A tryptophan on a helix is the landmark of this site on an SCP domain-containing protein from Peronosporaceae. Near it lie a strand carrying an aspartate and an alanine, and loops that display a methionine and tyrosines.

The target sequence is: MLQSTIAFLLALAAVSDASNFRQEGRDLGQMLPTAGNSAALLARVNQERSAHGLRALCSNNKLQAAAQRHAKDQSKSDYMSDTGTDNSTPKSRVTDAGYKWQTVAENIDAGNVNADAVVDWWMQNDSRDNVLGKYTMAGSAYVYNEEMYSKYYWVLVFATGSSEECDA

The starting design, a 65-residue minibinder, is: MEEKYEEILKELRELIKELKGENVKELARLYIKARDVYKIIDEIPEEEAKEKLKEIKEEMKKFKQ

Predicted structure:
């Protein structure tokens, strides 16, 4: 009786893990290079903010989803713009992700090979205003597309939303 | 020459914000080209930087119409 119960639970876990593993393995294979570079982008922005006496931006999954959507869109059509191919804007993408924003801004980049290069460049132009801006939360994204001229696509969404929460 | 590239890069960023559709692909390539020259502006001959700037400005004309 107890052995059969344990075997049944292990079989369910094995089947669930195998199915989730294939889905997660495929998503993880796409997401691991993206997640590492995406996390590095926000971390480097927070280093710049710390150096200027500003509070770190916390991560928010809804903002990250908005950033990821736009990074994918830019990577599929090899372009740089805040306006998506579906006419979406930073604010509309953040709204679509379910984030209740009070303020929204976005920085984009293409062609820089790592997060340090991206943020170094942002600090040398008008994009630094968002890096050092009055925001509380961020969502970062990176997409690589070998088939495109720019290859490397970066999006950082900045926001404030008093009813929203940092990720755990 | 550095200041001229800073000016063109600012102009390209403004065009990128304003334009939609297929034109933004070419603008992104021009922006990357200008940025790459700017990163090494002190390492290349001034005449080479001038020639590349002239090429970038000529290509930008089709987006200002």
């Amino acid at each position: 009786m107890l052995q059969s119960t344990i075997a049944f639970l292990l079989a369910l876990a094995a089947v669930s893990d195998a199915s989730n593993f294939r889905q997660e393995g495929r998503d993880l294979g796409q997401m691991l290079p993206t997640a590492g570079n995406s996390a590095a982008l926000l971390a480097r922005v927070n280093q710049e903010r710390s150096a200027h006496g500003l509070r770190a931006l916390c991560s928010n999954n809804k903002l990250q989803a908005a950033a990821q959507r736009h990074a994918k869109d830019q990577s599929k059509s090899d372009y740089m713009s805040d306006t998506g191919t579906d006419n979406s804007t930073p604010k509309s993408r953040v709204t679509d992700a379910g984030y209740k924003w009070q303020t929204v801004a976005e920085n984009i980049d293409a062609g820089n090979v790592n997060a340090d290069a991206v943020v170094d460049w942002w600090m040398q132009n008008d994009s630094r205003d968002n890096v050092l801006g009055k925001y509380t939360m961020a969502g970062s994204a990176y997409v690589y597309n070998e088939e495109m001229y720019s290859k490397y696509y970066w999006v950082l969404v900045f926001a404030t939303g008093s009813s929203e929460e940092c990720d755990a | 020459m550095e200041e001229k590239y800073e000016e063109i890069l600012k102009e390209l960023r403004e065009l990128i914000k304003e334009l939609k559709g297929e034109n933004v692909k070419e603008l992104a390539r021009l922006y990357i080209k200008a940025r790459d020259v700017y990163k090494i502006i002190d390492e290349i001959p001034e005449e080479e930087a001038k020639e590349k700037l002239k090429e970038i400005k000529e290509e930008m004309k089709k987006f200002k119409q």

Every structure and outcome here is a computed prediction, with no affinity measurement behind it.

At the start, the binder's first helix touches target M80, S81, W121 and N125. Its second helix reaches from target D78 and Y149, past D109 and A110, to N112 and W121. Each trial alters the best design so far, called the incumbent, and is judged against it.

Trial 1 makes G21I in the loop after the binder's first helix, where the glycine has no lasting contact with the target. On this prediction, the substitution would make binding far weaker. The variant cannot be placed reliably on the target, and G21 stays. Lost contacts do not explain this, but glycine allows backbone angles that a branched residue resists, and the turn may need them.

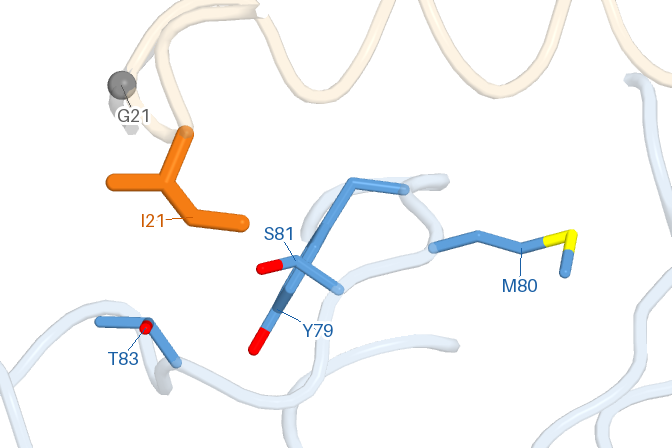
G21I laid onto the earlier design's pose, with the old residue in gray, the new side chain in orange, and target Y79, M80, S81 and T83 in blue. Dashes in these pictures mark polar contacts in a single prediction; a bond that most other predictions lack is treated as absent in the text.

Trial 2 makes I16T in the first helix. The isoleucine rests against target M80 and S81, with a backbone hydrogen bond to the latter. In predicted standing, the variant roughly matches the incumbent, which is retained. Threonine only grazes those two residues, and binder R13 leaves target N125, so these contacts seem to contribute little at this stage.

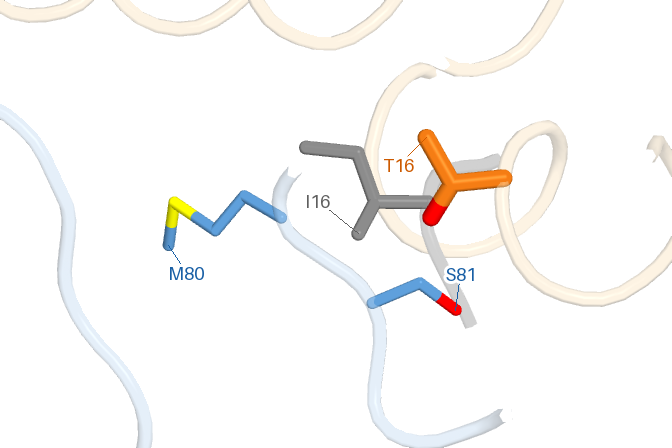
I16T beside target M80 and S81.

Trial 3 makes I32D in the second helix, where the isoleucine lies against target A110. Edited this way, the binder is predicted to bind far less strongly, so I32 stays. No dependable complex emerges. The likely reason is that a carboxylate must shed water to occupy a nonpolar contact and gains little in return.

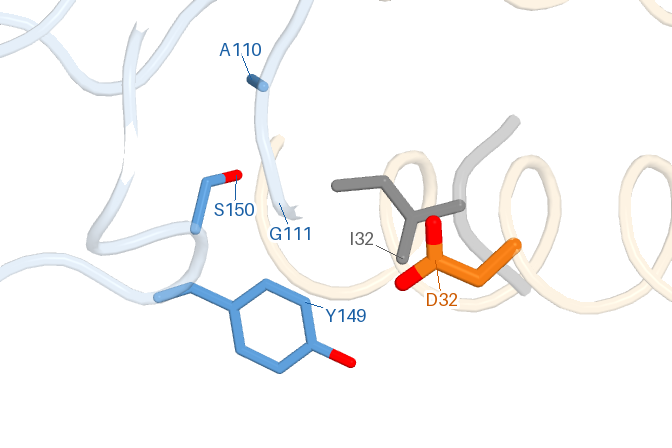
I32D with target A110, G111, Y149 and S150.

Trial 4 makes R35V, one turn along the same helix. The arginine forms a salt bridge with target D109, donates a hydrogen bond to the backbone of A110, and leans on W121. With R35V, the binder is expected to bind much less tightly. Its position on the target becomes uncertain, and the substitution is dropped. Valine is short and uncharged, and presumably replaces neither arginine's reach nor its polar bonds.

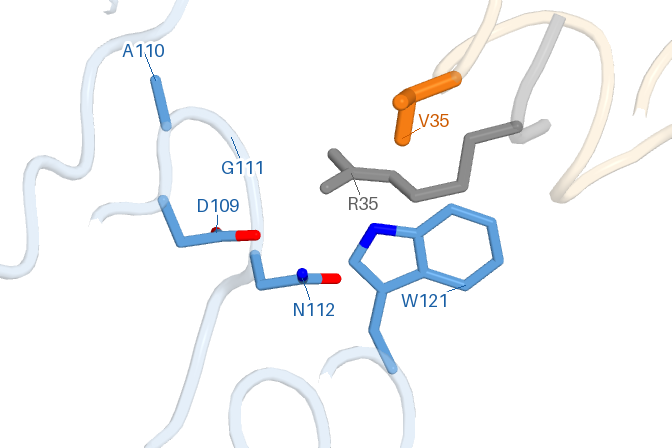
R35V with target D109, A110, N112 and W121.

Trial 5 reverses a charge on the second helix with K39E, replacing a lysine that hydrogen bonds to target N112. The K39E variant should, by prediction, bind more tightly than the incumbent, and it takes over. The glutamate touches target W121 and R22 and forms a salt bridge with that arginine. Binder D36 also gains contact with target R22 and a salt bridge with R26, while binder I40 meets target A18. Removing a positive charge plausibly lets this end of the helix settle beside the target's arginines.

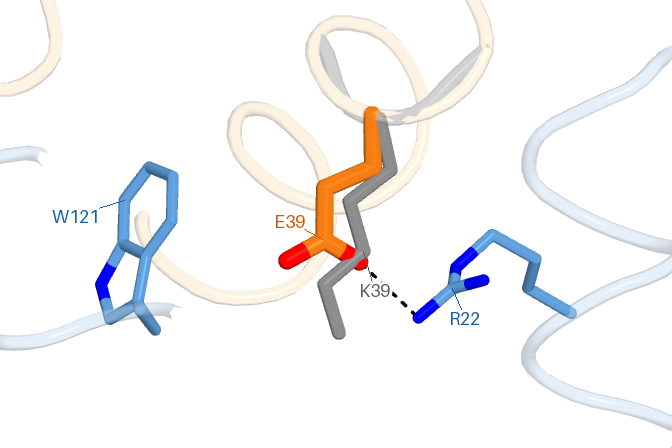
K39E near target R22 and W121, with the old binder laid onto the new pose.

Trial 6 makes K52L in the third helix, where the lysine has a salt bridge with target D17 and a hydrogen bond to S19. The prediction places K52L below the incumbent, so K52 stays. Leucine merely brushes target A18, and binder I16 loses its backbone hydrogen bond to target S81. A nonpolar side chain probably offers too little to make up for the lysine's polar bonds.

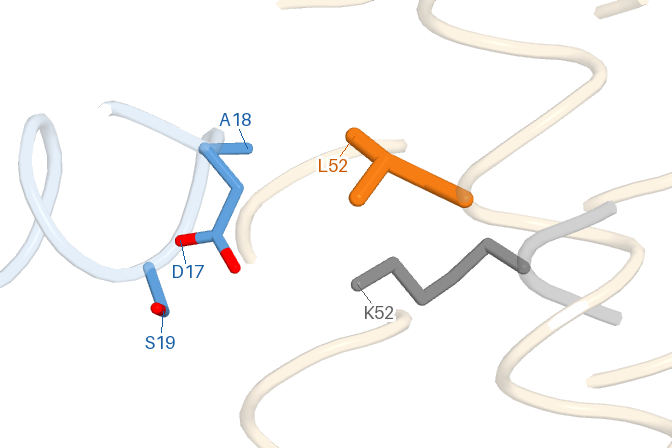
K52L beside target D17, A18 and S19.

Trial 7 makes I32Y. In the incumbent, this second-helix isoleucine nestles among target A110, Y149 and S150. As modelled, I32Y would weaken binding greatly. The variant finds no convincing bound arrangement and is set aside. Since aspartate and tyrosine both fare badly here, the niche appears to suit a nonpolar side chain of moderate size.

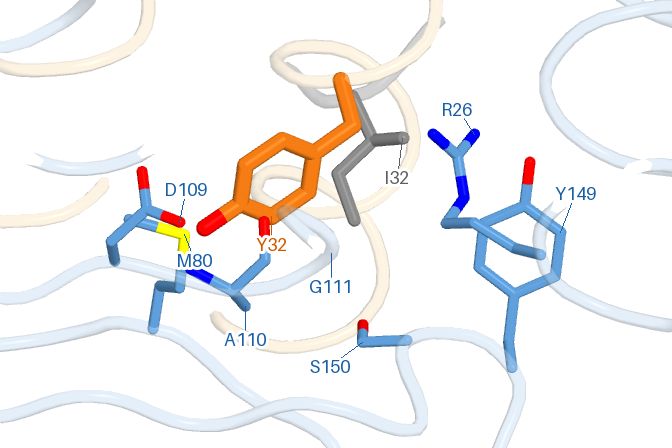
I32Y laid onto the earlier design's pose, among target residues including A110, G111, Y149 and S150.

Trial 8 makes K33V at the next position, whose lysine only skims target S19 and Y149. In the computed comparison, this variant underperforms the incumbent by a wide margin. It has no trustworthy placement, and K33 stays. Such faint contacts do not account for the result, although valine's poor fit to helical backbones may play a part.

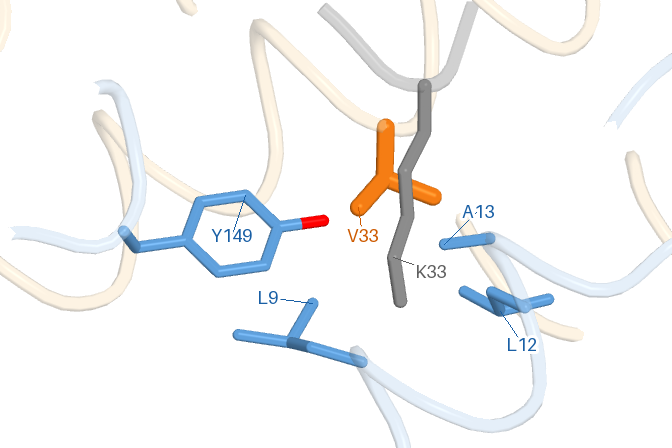
K33V with target L9, L12, A13 and Y149.

Trial 9 makes Y31F in the second helix. The tyrosine contacts target M80 and W121 and hydrogen bonds to the tryptophan. If the binder carries Y31F, it is predicted to bind far less strongly, so Y31 is kept. No well-defined complex remains. Phenylalanine preserves the ring and lacks only the hydroxyl, which suggests that hydrogen bonding through this group helps to locate the helix.

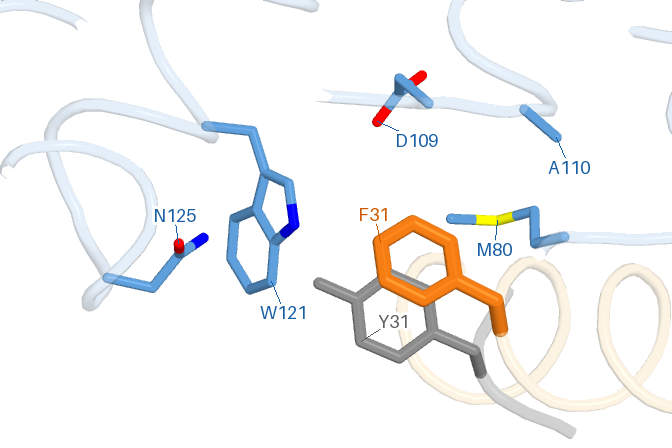
Y31F laid onto the earlier design's pose, with target M80, D109, A110, W121 and N125.

Trial 10 makes R35Y. The binder's arginine still engages target D109, A110 and W121, and now also lies near the positive charge of target R26. With R35Y, much looser binding is expected. The variant cannot be positioned with any assurance, and R35 stays. Tyrosine, like valine, gives up the salt bridge to D109, so arginine's combination of charge and reach seems to outweigh any nearby repulsion.

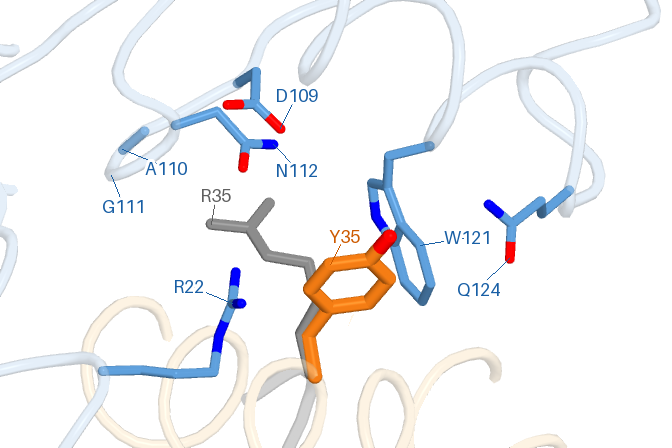
R35Y laid onto the earlier design's pose, with target residues including R22, D109, A110 and W121.

Trial 11 makes I56F in the third helix, at a residue with no persistent target contact. The modelled I56F variant should bind more tightly than the incumbent, and it is carried forward. Phenylalanine also stays clear of the target, but the binder shifts. Binder I16 meets target W121, binder N23 meets target Y79, and the backbone of binder G21 hydrogen bonds to that of target M80. Meanwhile binder L9 leaves target W121, and binder R13 leaves target N125 and D126. The benefit is presumably indirect, perhaps arising from how the binder's helices fit together.

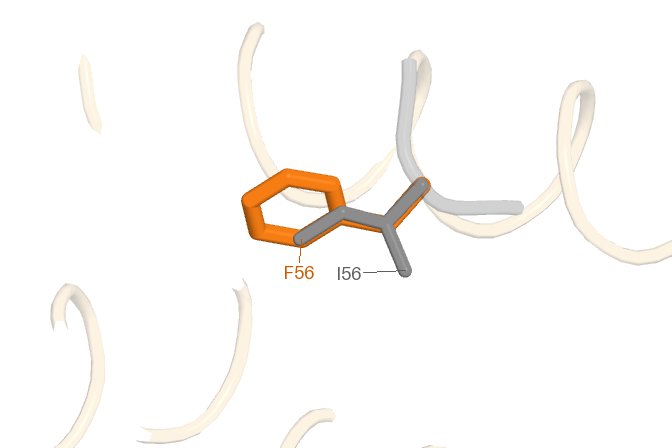
I56F, with no target residue close enough to be drawn.

Trial 12 makes E39V, replacing the second-helix glutamate that pairs with target R22 and touches W121. The computation puts E39V above the incumbent, and it is adopted. Valine lies against target R22, and the binder shifts again. The contacts gained in trial 11 disappear, while binder L9, R13 and V24 meet target W121, N125 and Y79, respectively. A salt bridge at position 39 thus looks dispensable, and the earlier gain from glutamate may owe more to the removal of lysine.

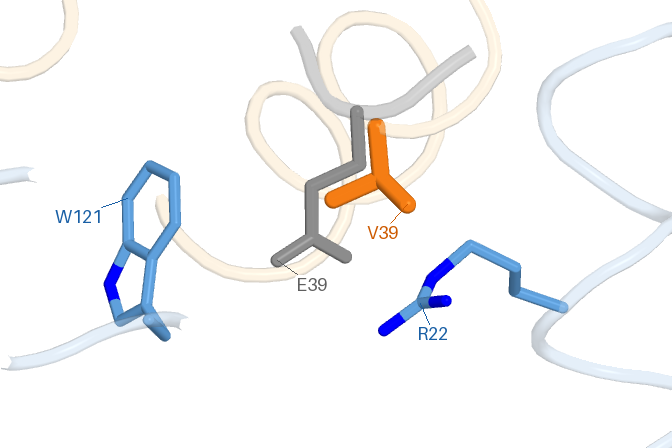
E39V beside target R22 and W121.

Trial 13 combines A28L in the second helix with I44V in the loop that follows it. Binder A28 sits against target Y79 and M80, and binder I44 against target A18. On this prediction, the pair would make binding far weaker. No reliable binding mode is found, and neither substitution is kept. Leucine may crowd a close approach to the target loop, but its effect cannot be separated from that of I44V.

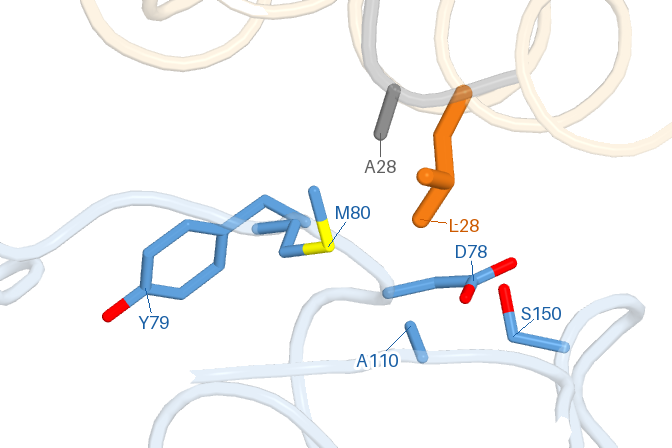
A28L with target D78, Y79, M80, A110 and S150.

Trial 14 makes I40K late in the second helix, where the isoleucine contacts target A18. The variant is predicted to underperform the incumbent, so I40 stays. Lysine finds no stable partner, the binder moves, and binder D36 loses its packing and salt bridge with target R22. Binder R35 also moves away from that arginine's like charge, apparently without enough benefit. Trading a nonpolar contact for a positive charge near the target's arginines is the likely cost.

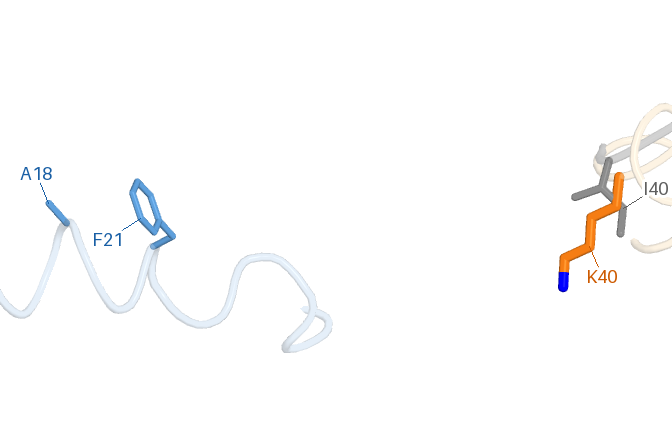
I40K beside target A18 and F21.

Trial 15 makes V24R in the loop before the second helix, where the valine touches target Y79. With this substitution, the binder is predicted to bind more strongly, and the variant becomes the incumbent. Arginine keeps the Y79 contact, extends to target S81, and hydrogen bonds to the backbone of target T83. Its long stem probably does the valine's job while its polar tip adds a further attachment.

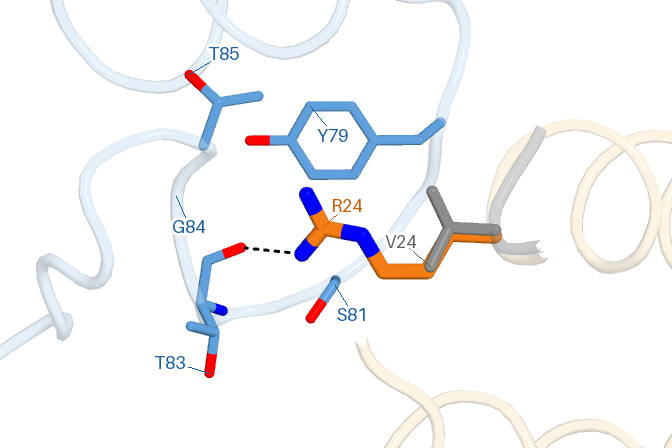
V24R with target Y79, S81, T83, G84 and T85.

Trial 16 makes Q65K at the binder's C terminus, which has no regular contact with the target. With Q65K, the binder is expected to bind about as tightly, and the incumbent is unchanged. Lysine finds no partner either, consistent with a position that has little bearing on the interface.

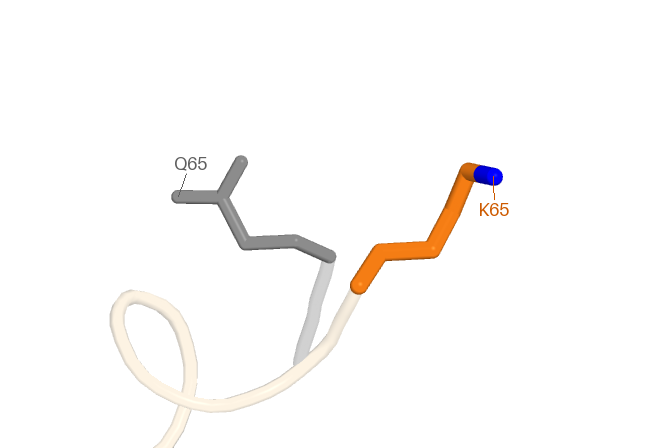
Q65K, with no target residue near enough to appear.

Trial 17 combines V39E in the second helix with K52L in the third. Binder V39 rests on target R22, and binder K52 forms a salt bridge with target D17. As modelled, the double variant should bind less tightly than the incumbent, and it is discarded. E39 makes a backbone hydrogen bond to target R22, and L52 touches target F8. The binder slides, so that its D36 trades packing on target R22 for S19, and its V37 and I40 meet target V15. The decline agrees with trials 6 and 12, though each substitution's share here is unknown.

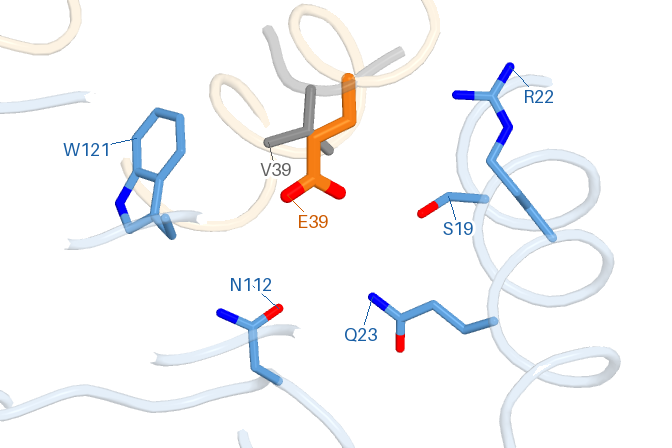
V39E with target S19, R22, Q23, N112 and W121.

Trial 18 combines K20V, in the loop after the first helix, with R29M in the second helix. Binder K20 lightly touches target T83, while binder R29 has a salt bridge with target D78 and lies against Y149. The prediction ranks this pair above the incumbent, and both are kept. V20 settles on target M80, and M29 retains the Y149 contact without the salt bridge. As the binder shifts, its I16 takes over from its L9 on target W121, and its K17 takes over from its R13 in pairing with target D126. Binder G21 regains the backbone hydrogen bond with target M80, while binder R24 leaves target Y79. A better fit around M80 may explain the gain, but neither substitution can be credited alone.

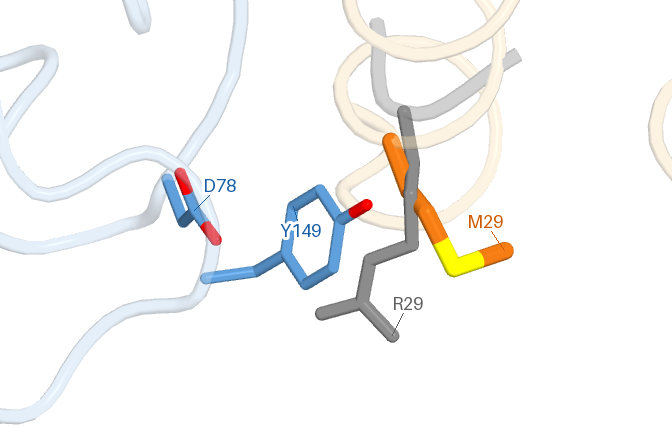
R29M beside target D78 and Y149.

The best design overall carries K20V, V24R, R29M, K39V and I56F. It is predicted to bind far better than the starting design, and its interface is modelled with confidence.

Its sequence is: MEEKYEEILKELRELIKELVGENRKELAMLYIKARDVYVIIDEIPEEEAKEKLKEFKEEMKKFKQ

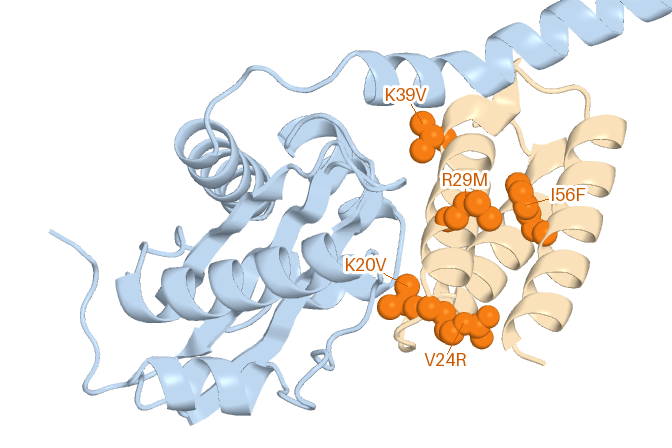
The whole final complex, with the target in pale blue, the binder in pale orange, and side chains that differ from the start as orange spheres.

For this target, the predictions favor an interface built on the binder's second helix. Position 31 calls for tyrosine, with its ring on target M80 and its hydroxyl available to target W121 and D109. Position 32 suits a medium-sized nonpolar residue such as isoleucine, against target A110, G111, Y149 and S150. Position 35 calls for arginine, which links target D109, A110 and W121. Farther along, binder D36 pairs with target R22 and R26, and the favored neighbors are valine at 39 and isoleucine at 40.

Around this core, the predictions favor glycine at binder position 21, valine at 20 together with methionine at 29, lysine at 52, and phenylalanine at 56, away from the interface. Arginine is preferred to valine at 24, although its contacts do not persist in the final complex. The changes to avoid are lysine at 39 or 40, aspartate or a bulky ring at 32, valine at 33, the pairing of A28L with I44V, and loss of either the hydroxyl at 31 or the arginine at 35.